Student: An arginine on one of the target's strands offers a positive charge beside a stretch of hydrophobic side chains. The target is a peptidase from an unclassified Streptomyces, possibly just one domain of it, and the binder is a nanobody.

Target: MTVKRYPVAPGVRLNVRSGPGTRYGIVKVLPEGVSVPVNCQTPGTWVTGTYGTTNIWDNIGNGEYVSDAYVKTGSDGYVTVRCA

Starting nanobody: QVQLVETGGGLVQPGGSLRLSCAASGFDIGRVLMGWARQVPGKGLEWVSYIAGRGFTGYQDSVKGRFTISRDNAKSTVYLQMNSLKPEDTAVYYCATLDGEIVSISNVDSWGQGTQVTVSS

The two are predicted to dock like this:
């Protein structure tokens, strides 16, 4: 089972947080023009971004979460398994 | 209340160095994205460098290899070491905190007062 990768919104440098919400600290920044693996998804803080308003957060690595509002999944909802 | 105070600007010859300091108070500098933006004469504000948790750093392409951002959490201070300065680096430099999900001038939560850096023969 291959983890699907999705593009980050064009023209942005997306902040990566240590957890699924704006209360979690920013741990790194993704360069423009990248795609990310979406390992699992979980609800968290509501964010309005390029692709709308959502509380979905995407796990892209160990301790690395981004708001789905900036990830082009082609869906308003969950596209993979919930995080454990 | 968040306060950011920049020091270290001045006049320097091309090829010279300056070290900017940003003393921060009112928050934990280790939990936010902090950085430096600059207002270049005749242009808008642009980000220069930022530092995040776990020591991650980023730089604008035009300053990579010449500028180094660092942080001392115990002193609540962020630094920008600027080497091999060029006339194009002339600007007012601002310390800033960013909050939000993208690195953008519109997501700056707090600005310092700015410090002038002038690179001229």
């Amino acid at each position: 089972m291959t983890v699907k990768r999705y593009p980050v919104a064009p023209g942005v440098r997306l902040n990566v947080r240590s957890g699924p919400g704006t209360r979690y600290g920013i741990v790194k920044v993704l360069p423009e023009g990248v795609s990310v693996p979406v390992n699992c998804q979980t609800p968290g803080t509501w964010v309005t971004g390029t692709y709308g308003t959502t509380n979905i957060w995407d796990n892209i690595g160990n301790g690395e979460y981004v708001s789905d509002a900036y990830v082009k999944t082609g869906s308003d909802g969950y596209v993979t398994v919930r995080c454990a | 209340q968040v306060q950011l105070v920049e020091t270290g600007g001045g006049l320097v010859q091309p090829g010279g160095s300056l070290r900017l300091s940003c003393a921060a108070s009112g928050f934990d500098i280790g939990r936010v994205l902090m950085g430096w933006a600059r207002q270049v004469p005749g242009k808008g504000l642009e980000w220069v460098s930022y530092i995040a948790g776990r020591g991650f750093t980023g730089y604008q392409d035009s300053v990579k290899g010449r500028f180094t951002i660092s942080r001392d959490n115990a002193k609540s201070t962020v630094y920008l070491q600027m080497n091999s300065l060029k006339p194009e680096d002339t600007a007012v430099y601002y310390c800033a905190t960013l909050d939000g999900e993208i690195v953008s001038i519109s997501n700056v939560d707090s600005w310092g007062q700015g410090t002038q850096v002038t690179v001229s023969s």

How do they meet?

Tutor: That arginine, R17, forms salt bridges with the binder's D99 and E101 in CDR3, while CDR2 lies along target residues I26 to V29. Numbering is sequential along each chain, without an antibody scheme. All the structures and outcomes we discuss are computed, and none has been measured.

Student: What does the binder mutation A52->M in CDR2 do?

Tutor: It is predicted to be strongly deleterious. Alanine rests against the target's I26 and V27. Methionine also reaches K28 and V29, but the binder's G53 loses its backbone hydrogen bond with I26, and F56 leaves V29. The longer side chain probably pries the loop away.

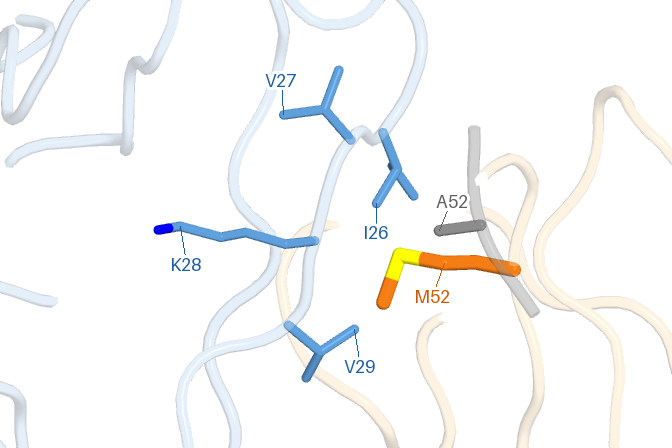
A52->M near target I26, V27, K28 and V29, with the old side chain gray, the new one orange and target residues blue. Throughout, dashed lines are the polar contacts of just the one model drawn; the text follows the consensus of the predictions, so the two can differ.

Student: And N107->D, in CDR3?

Tutor: Predicted affinity is higher, so this becomes the running best. Neither residue makes steady contact with the target, but the binder's D99 gains a backbone hydrogen bond to target R17. The effect may be indirect, through the shape of the loop.

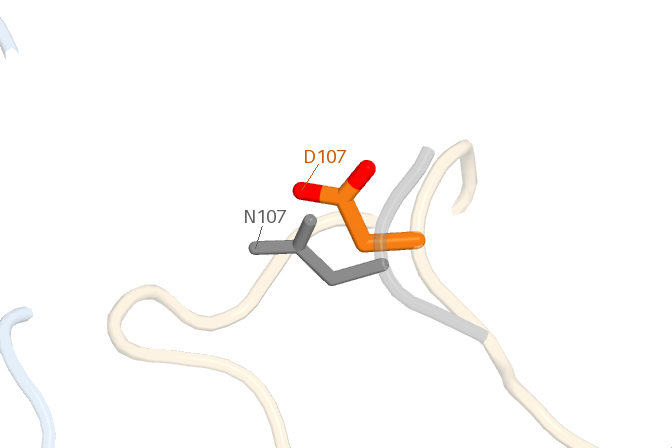
N107->D, with no target residue close enough to draw.

Student: What about Y50->F in CDR2?

Tutor: This step is predicted to be neutral, and tyrosine stays. Both rings lie against the target's V29, which suggests the hydroxyl adds little.

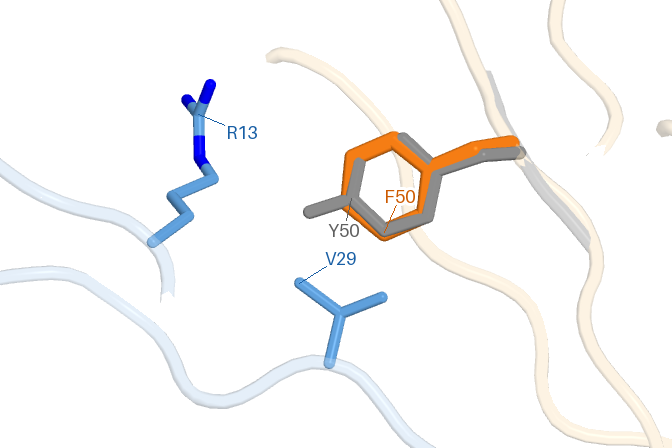
Y50->F beside target R13 and V29.

Student: How does F56->D, in the same loop, fare?

Tutor: It is predicted to destabilize the complex and is dropped. Phenylalanine covers the target's K28 and V29, whereas aspartate keeps only K28. The binder's A52 shifts from I26 to K28, and R54 gains a backbone hydrogen bond with V27 and a salt bridge with E64. Those gains apparently cannot replace the hydrophobic cover.

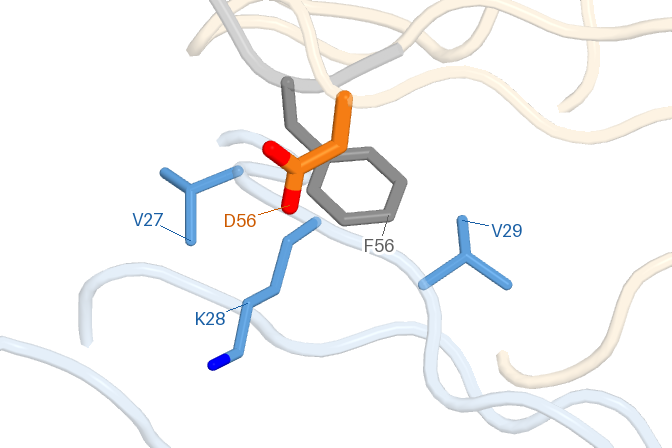
F56->D beside target V27, K28 and V29.

Student: Suppose CDR3 takes G100->N.

Tutor: Predicted affinity is about the same, so glycine remains. Its backbone hydrogen-bonds to the target's N15 and R17. Asparagine keeps only the N15 bond, and the binder's D99 loses its backbone bond to R17, at no evident cost.

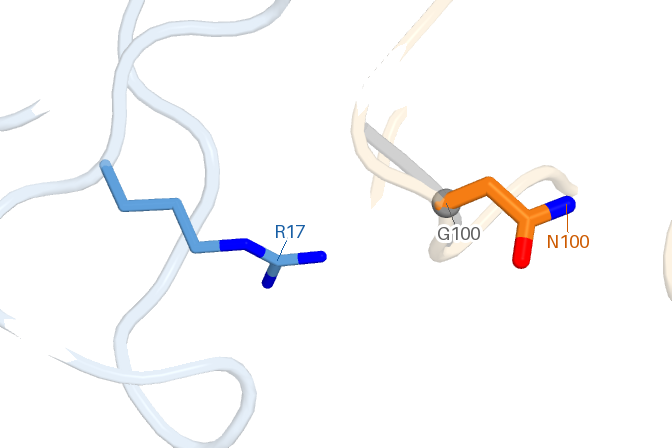
G100->N next to target R17.

Student: What happens with F56->T?

Tutor: Predicted affinity is much lower. Like aspartate, threonine touches the target's K28 but misses V29. Both seem too short to do the ring's job, so the running best keeps phenylalanine.

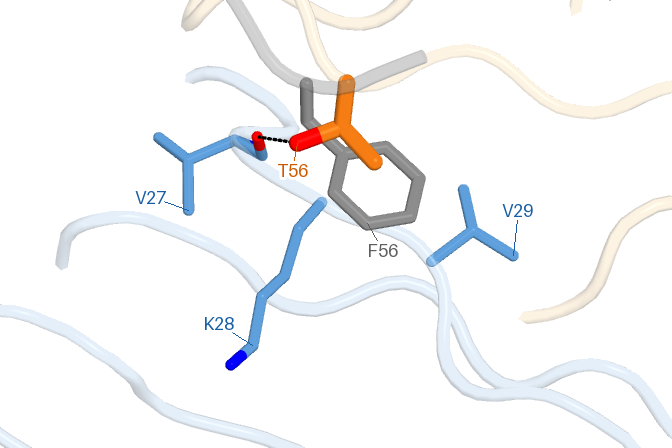
F56->T near target V27, K28 and V29.

Student: And S104->R in CDR3?

Tutor: The mutation is predicted to be beneficial and joins D107 in the running best. Neither serine nor arginine touches the target steadily, so the contacts leave this gain unexplained.

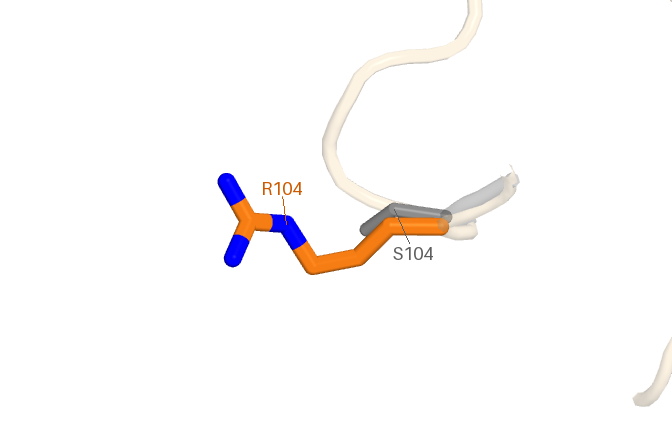
S104->R, with no target residue near enough to show.

Student: What does G100->L give?

Tutor: It is predicted to be highly deleterious, and is discarded. As with asparagine, the bond to target N15 survives, while the backbone bonds from binder positions 99 and 100 to R17 disappear. Those losses alone therefore cannot explain the drop. Perhaps this polar spot, or the loop's backbone shape, suits glycine and asparagine better than leucine.

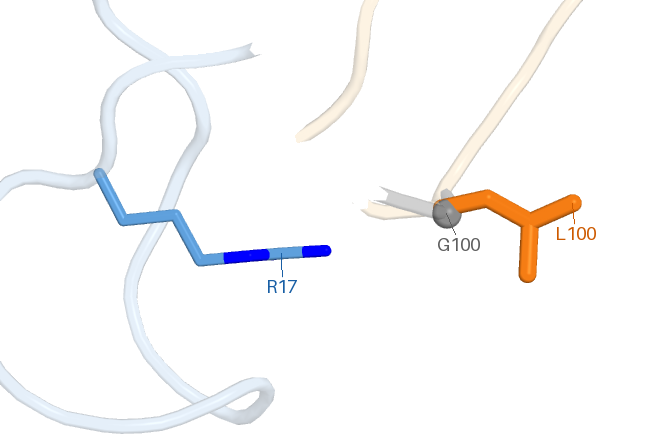
G100->L next to target R17.

Student: How about I102->L, further along CDR3?

Tutor: That is predicted to stabilize the complex, and it is carried forward. Both isomers nestle against the target's V12, L14 and Y70. Elsewhere, the binder's R31 loses a hydrogen bond to the T22 backbone, and E101 leaves V47. Leucine's branching may fit the hydrophobic patch better, though its partners are unchanged.

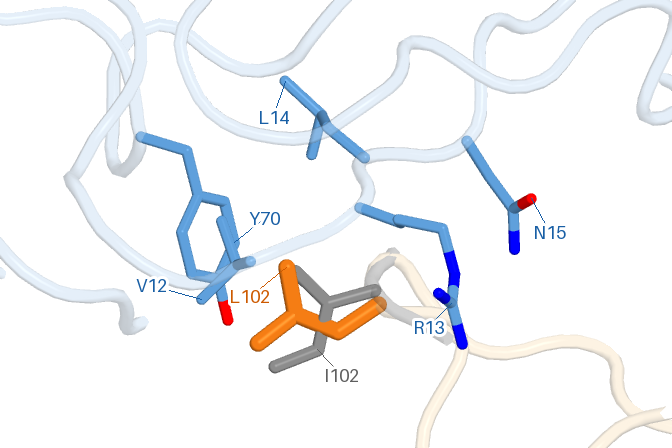
I102->L among target V12, R13, L14, N15 and Y70.

Student: What comes of R54->N in CDR2?

Tutor: Predicted affinity is lower, so arginine stays. It lies against the target's V27 and G63 and hydrogen-bonds to the backbone of N62 and G63. Asparagine touches V27 and bonds to its backbone, but appears too short to reach that neighbouring loop.

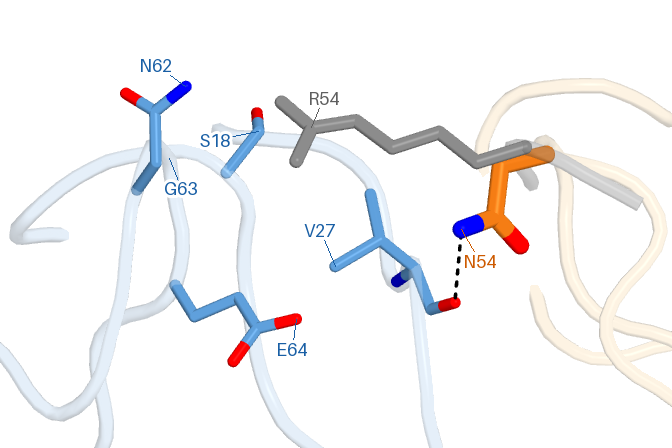
R54->N with target S18, V27, N62, G63 and E64.

Student: And Y50->Q?

Tutor: The prediction is neutral, leaving the running best as it is. Glutamine gives up tyrosine's contact with target V29 and hydrogen-bonds to R13 instead. The two interactions seem to be a roughly even trade.

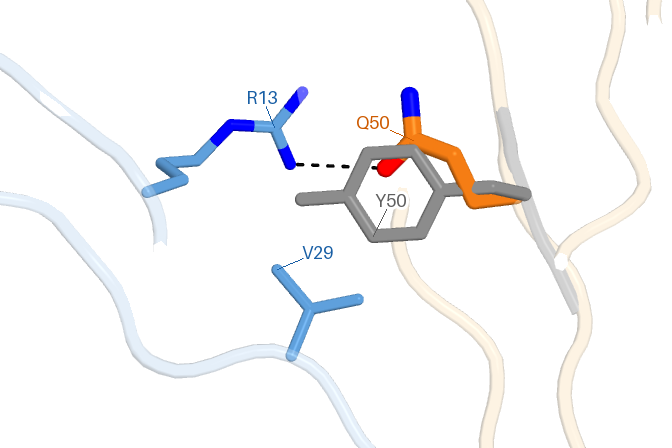
Y50->Q beside target R13 and V29.

Student: What does G53->L do in CDR2?

Tutor: It is predicted to destabilize the complex severely and is set aside. Leucine retains glycine's backbone hydrogen bond with target I26 and adds contact with G25, I26 and V27, but the binder's R54 comes away from G63. The extra bulk may disturb how the loop sits.

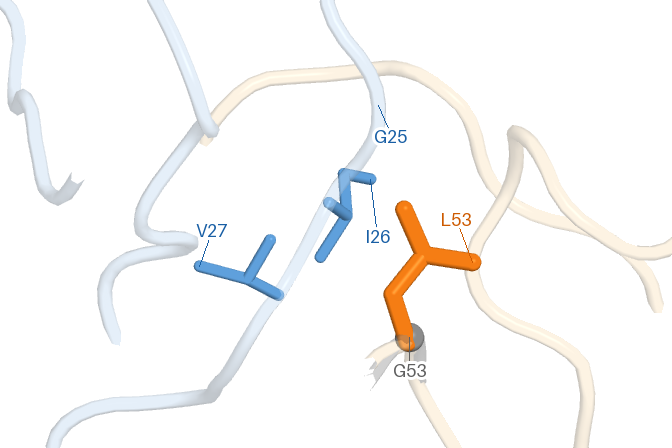
G53->L against target G25, I26 and V27.

Student: How does L98->I in CDR3 compare?

Tutor: Predicted affinity is essentially unchanged, and leucine is kept. Either residue only grazes the target's N15 and I26. The binder's R31 gains a bond to the T22 backbone and contact with G25, while G100 loses its bond to R17, so these shifts may cancel.

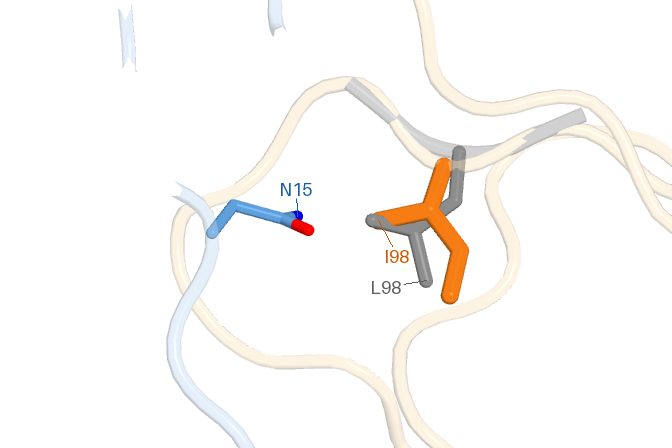
L98->I near target N15.

Student: What about A52->P?

Tutor: This step is predicted to be strongly deleterious, so alanine stays. Proline touches the target's V27 and K28 instead of I26 and V27. The binder's F56 loses both K28 and V29, and R54 stops resting on G63. Proline's rigid ring probably distorts CDR2.

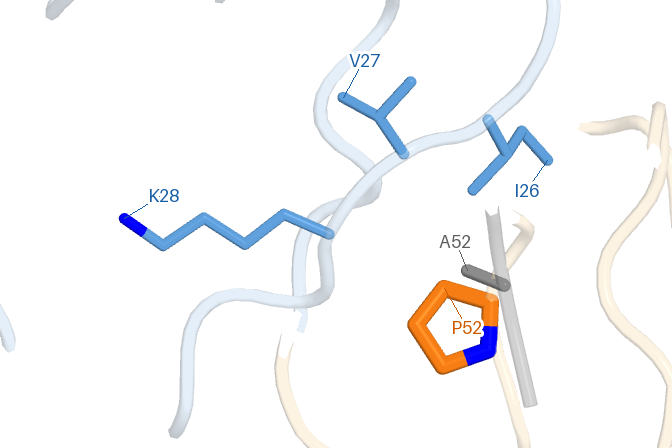
A52->P beside target I26, V27 and K28.

Student: And R31->H, in CDR1?

Tutor: It is predicted to be neutral and is not adopted. Both residues hydrogen-bond to the target's backbone at R23 and I26. Histidine adds a bond to the T22 backbone and leans on R23, Y24 and G25, while the binder's V103 gains a bond to R13. More contacts need not mean higher predicted affinity.

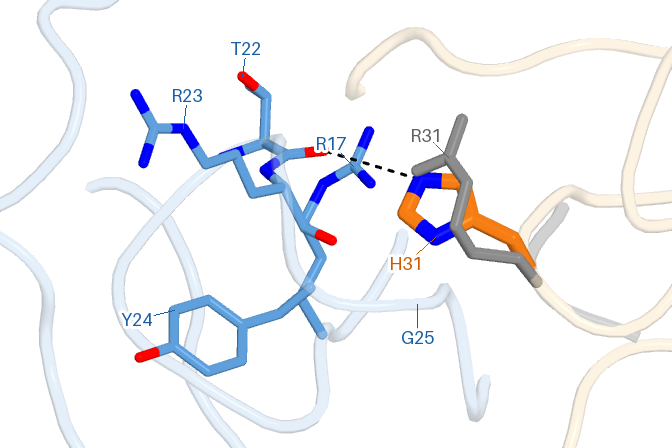
R31->H with target R17, T22, R23, Y24 and G25.

Student: What is the outcome of G53->F?

Tutor: Lower predicted affinity, so glycine is retained. The backbone hydrogen bond with target I26 disappears, and phenylalanine only brushes that residue. The binder's A52 also leaves I26, and R54 loses its side contact with G63, as though the ring displaces the loop.

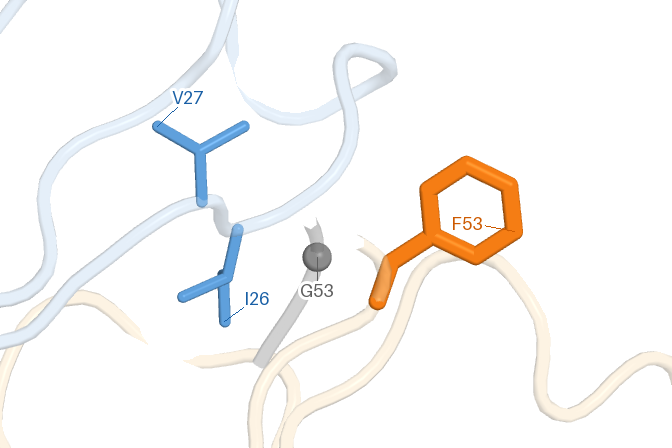
G53->F near target I26 and V27.

Student: How does A52->L fare?

Tutor: Predicted affinity is far lower, and the running best stands. Leucine adds target K28 to alanine's I26 and V27, and the binder's R31 gains a bond to T22. However, L33 and G53 lose their hold on I26, and R54 loses its bond to G63. As with methionine and proline, the space seems too tight for more than a methyl group.

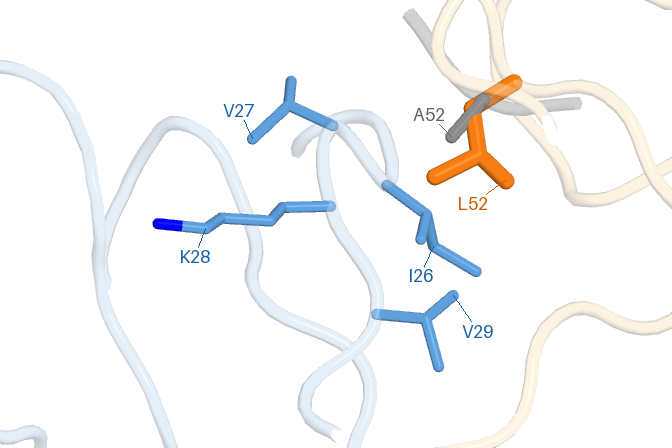
A52->L against target I26, V27, K28 and V29.

Student: And G53->Y?

Tutor: The mutation is predicted to be deleterious and is not kept. Tyrosine lies across the target's G25, I26 and V27, but glycine's backbone bond with I26 is gone. The binder's A52 leaves I26, and R54 lets go of G63. Leucine kept the I26 bond and fared worse still, so crowding is the likelier shared cause.

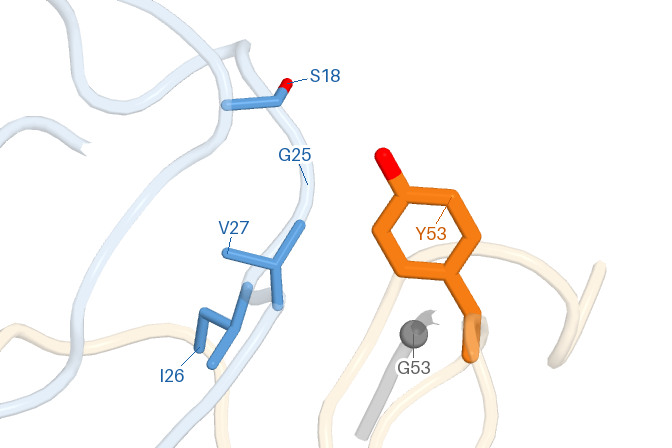
G53->Y with target S18, G25, I26 and V27.

Student: Which design comes out best overall?

Tutor: The one carrying N107->D, S104->R and I102->L, all in CDR3. Its predicted affinity is much higher than that of the start, and its interface is modelled with confidence.

Final nanobody: QVQLVETGGGLVQPGGSLRLSCAASGFDIGRVLMGWARQVPGKGLEWVSYIAGRGFTGYQDSVKGRFTISRDNAKSTVYLQMNSLKPEDTAVYYCATLDGELVRISDVDSWGQGTQVTVSS

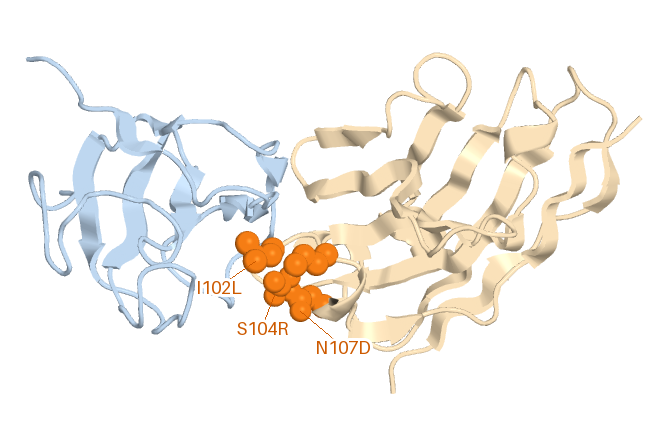
The whole final complex, with the target pale blue, the binder pale orange and the side chains that differ from the start as orange spheres.

Student: So what does this target want from a binder?

Tutor: Along the target's I26 to V29, the predictions favor a close-fitting CDR2: alanine at 52, glycine at 53, a long arginine at 54 reaching target N62 and G63, and an aromatic ring at 56 covering K28 and V29.

In CDR3, the favored design keeps acidic D99 and E101 paired with target R17, and backbone bonds from E101 and V103 to target N15 and R13, although those positions were never varied. The predictions prefer leucine to isoleucine at 102, against target V12, L14 and Y70. They also favor R104 and D107, which have no steady contact. Binder positions 31, 50 and 98 tolerate the substitutions tried.

They disfavor bulk at 52 or 53, proline at 52, short polar side chains at 54 or 56, and leucine at 100, where glycine or asparagine serves.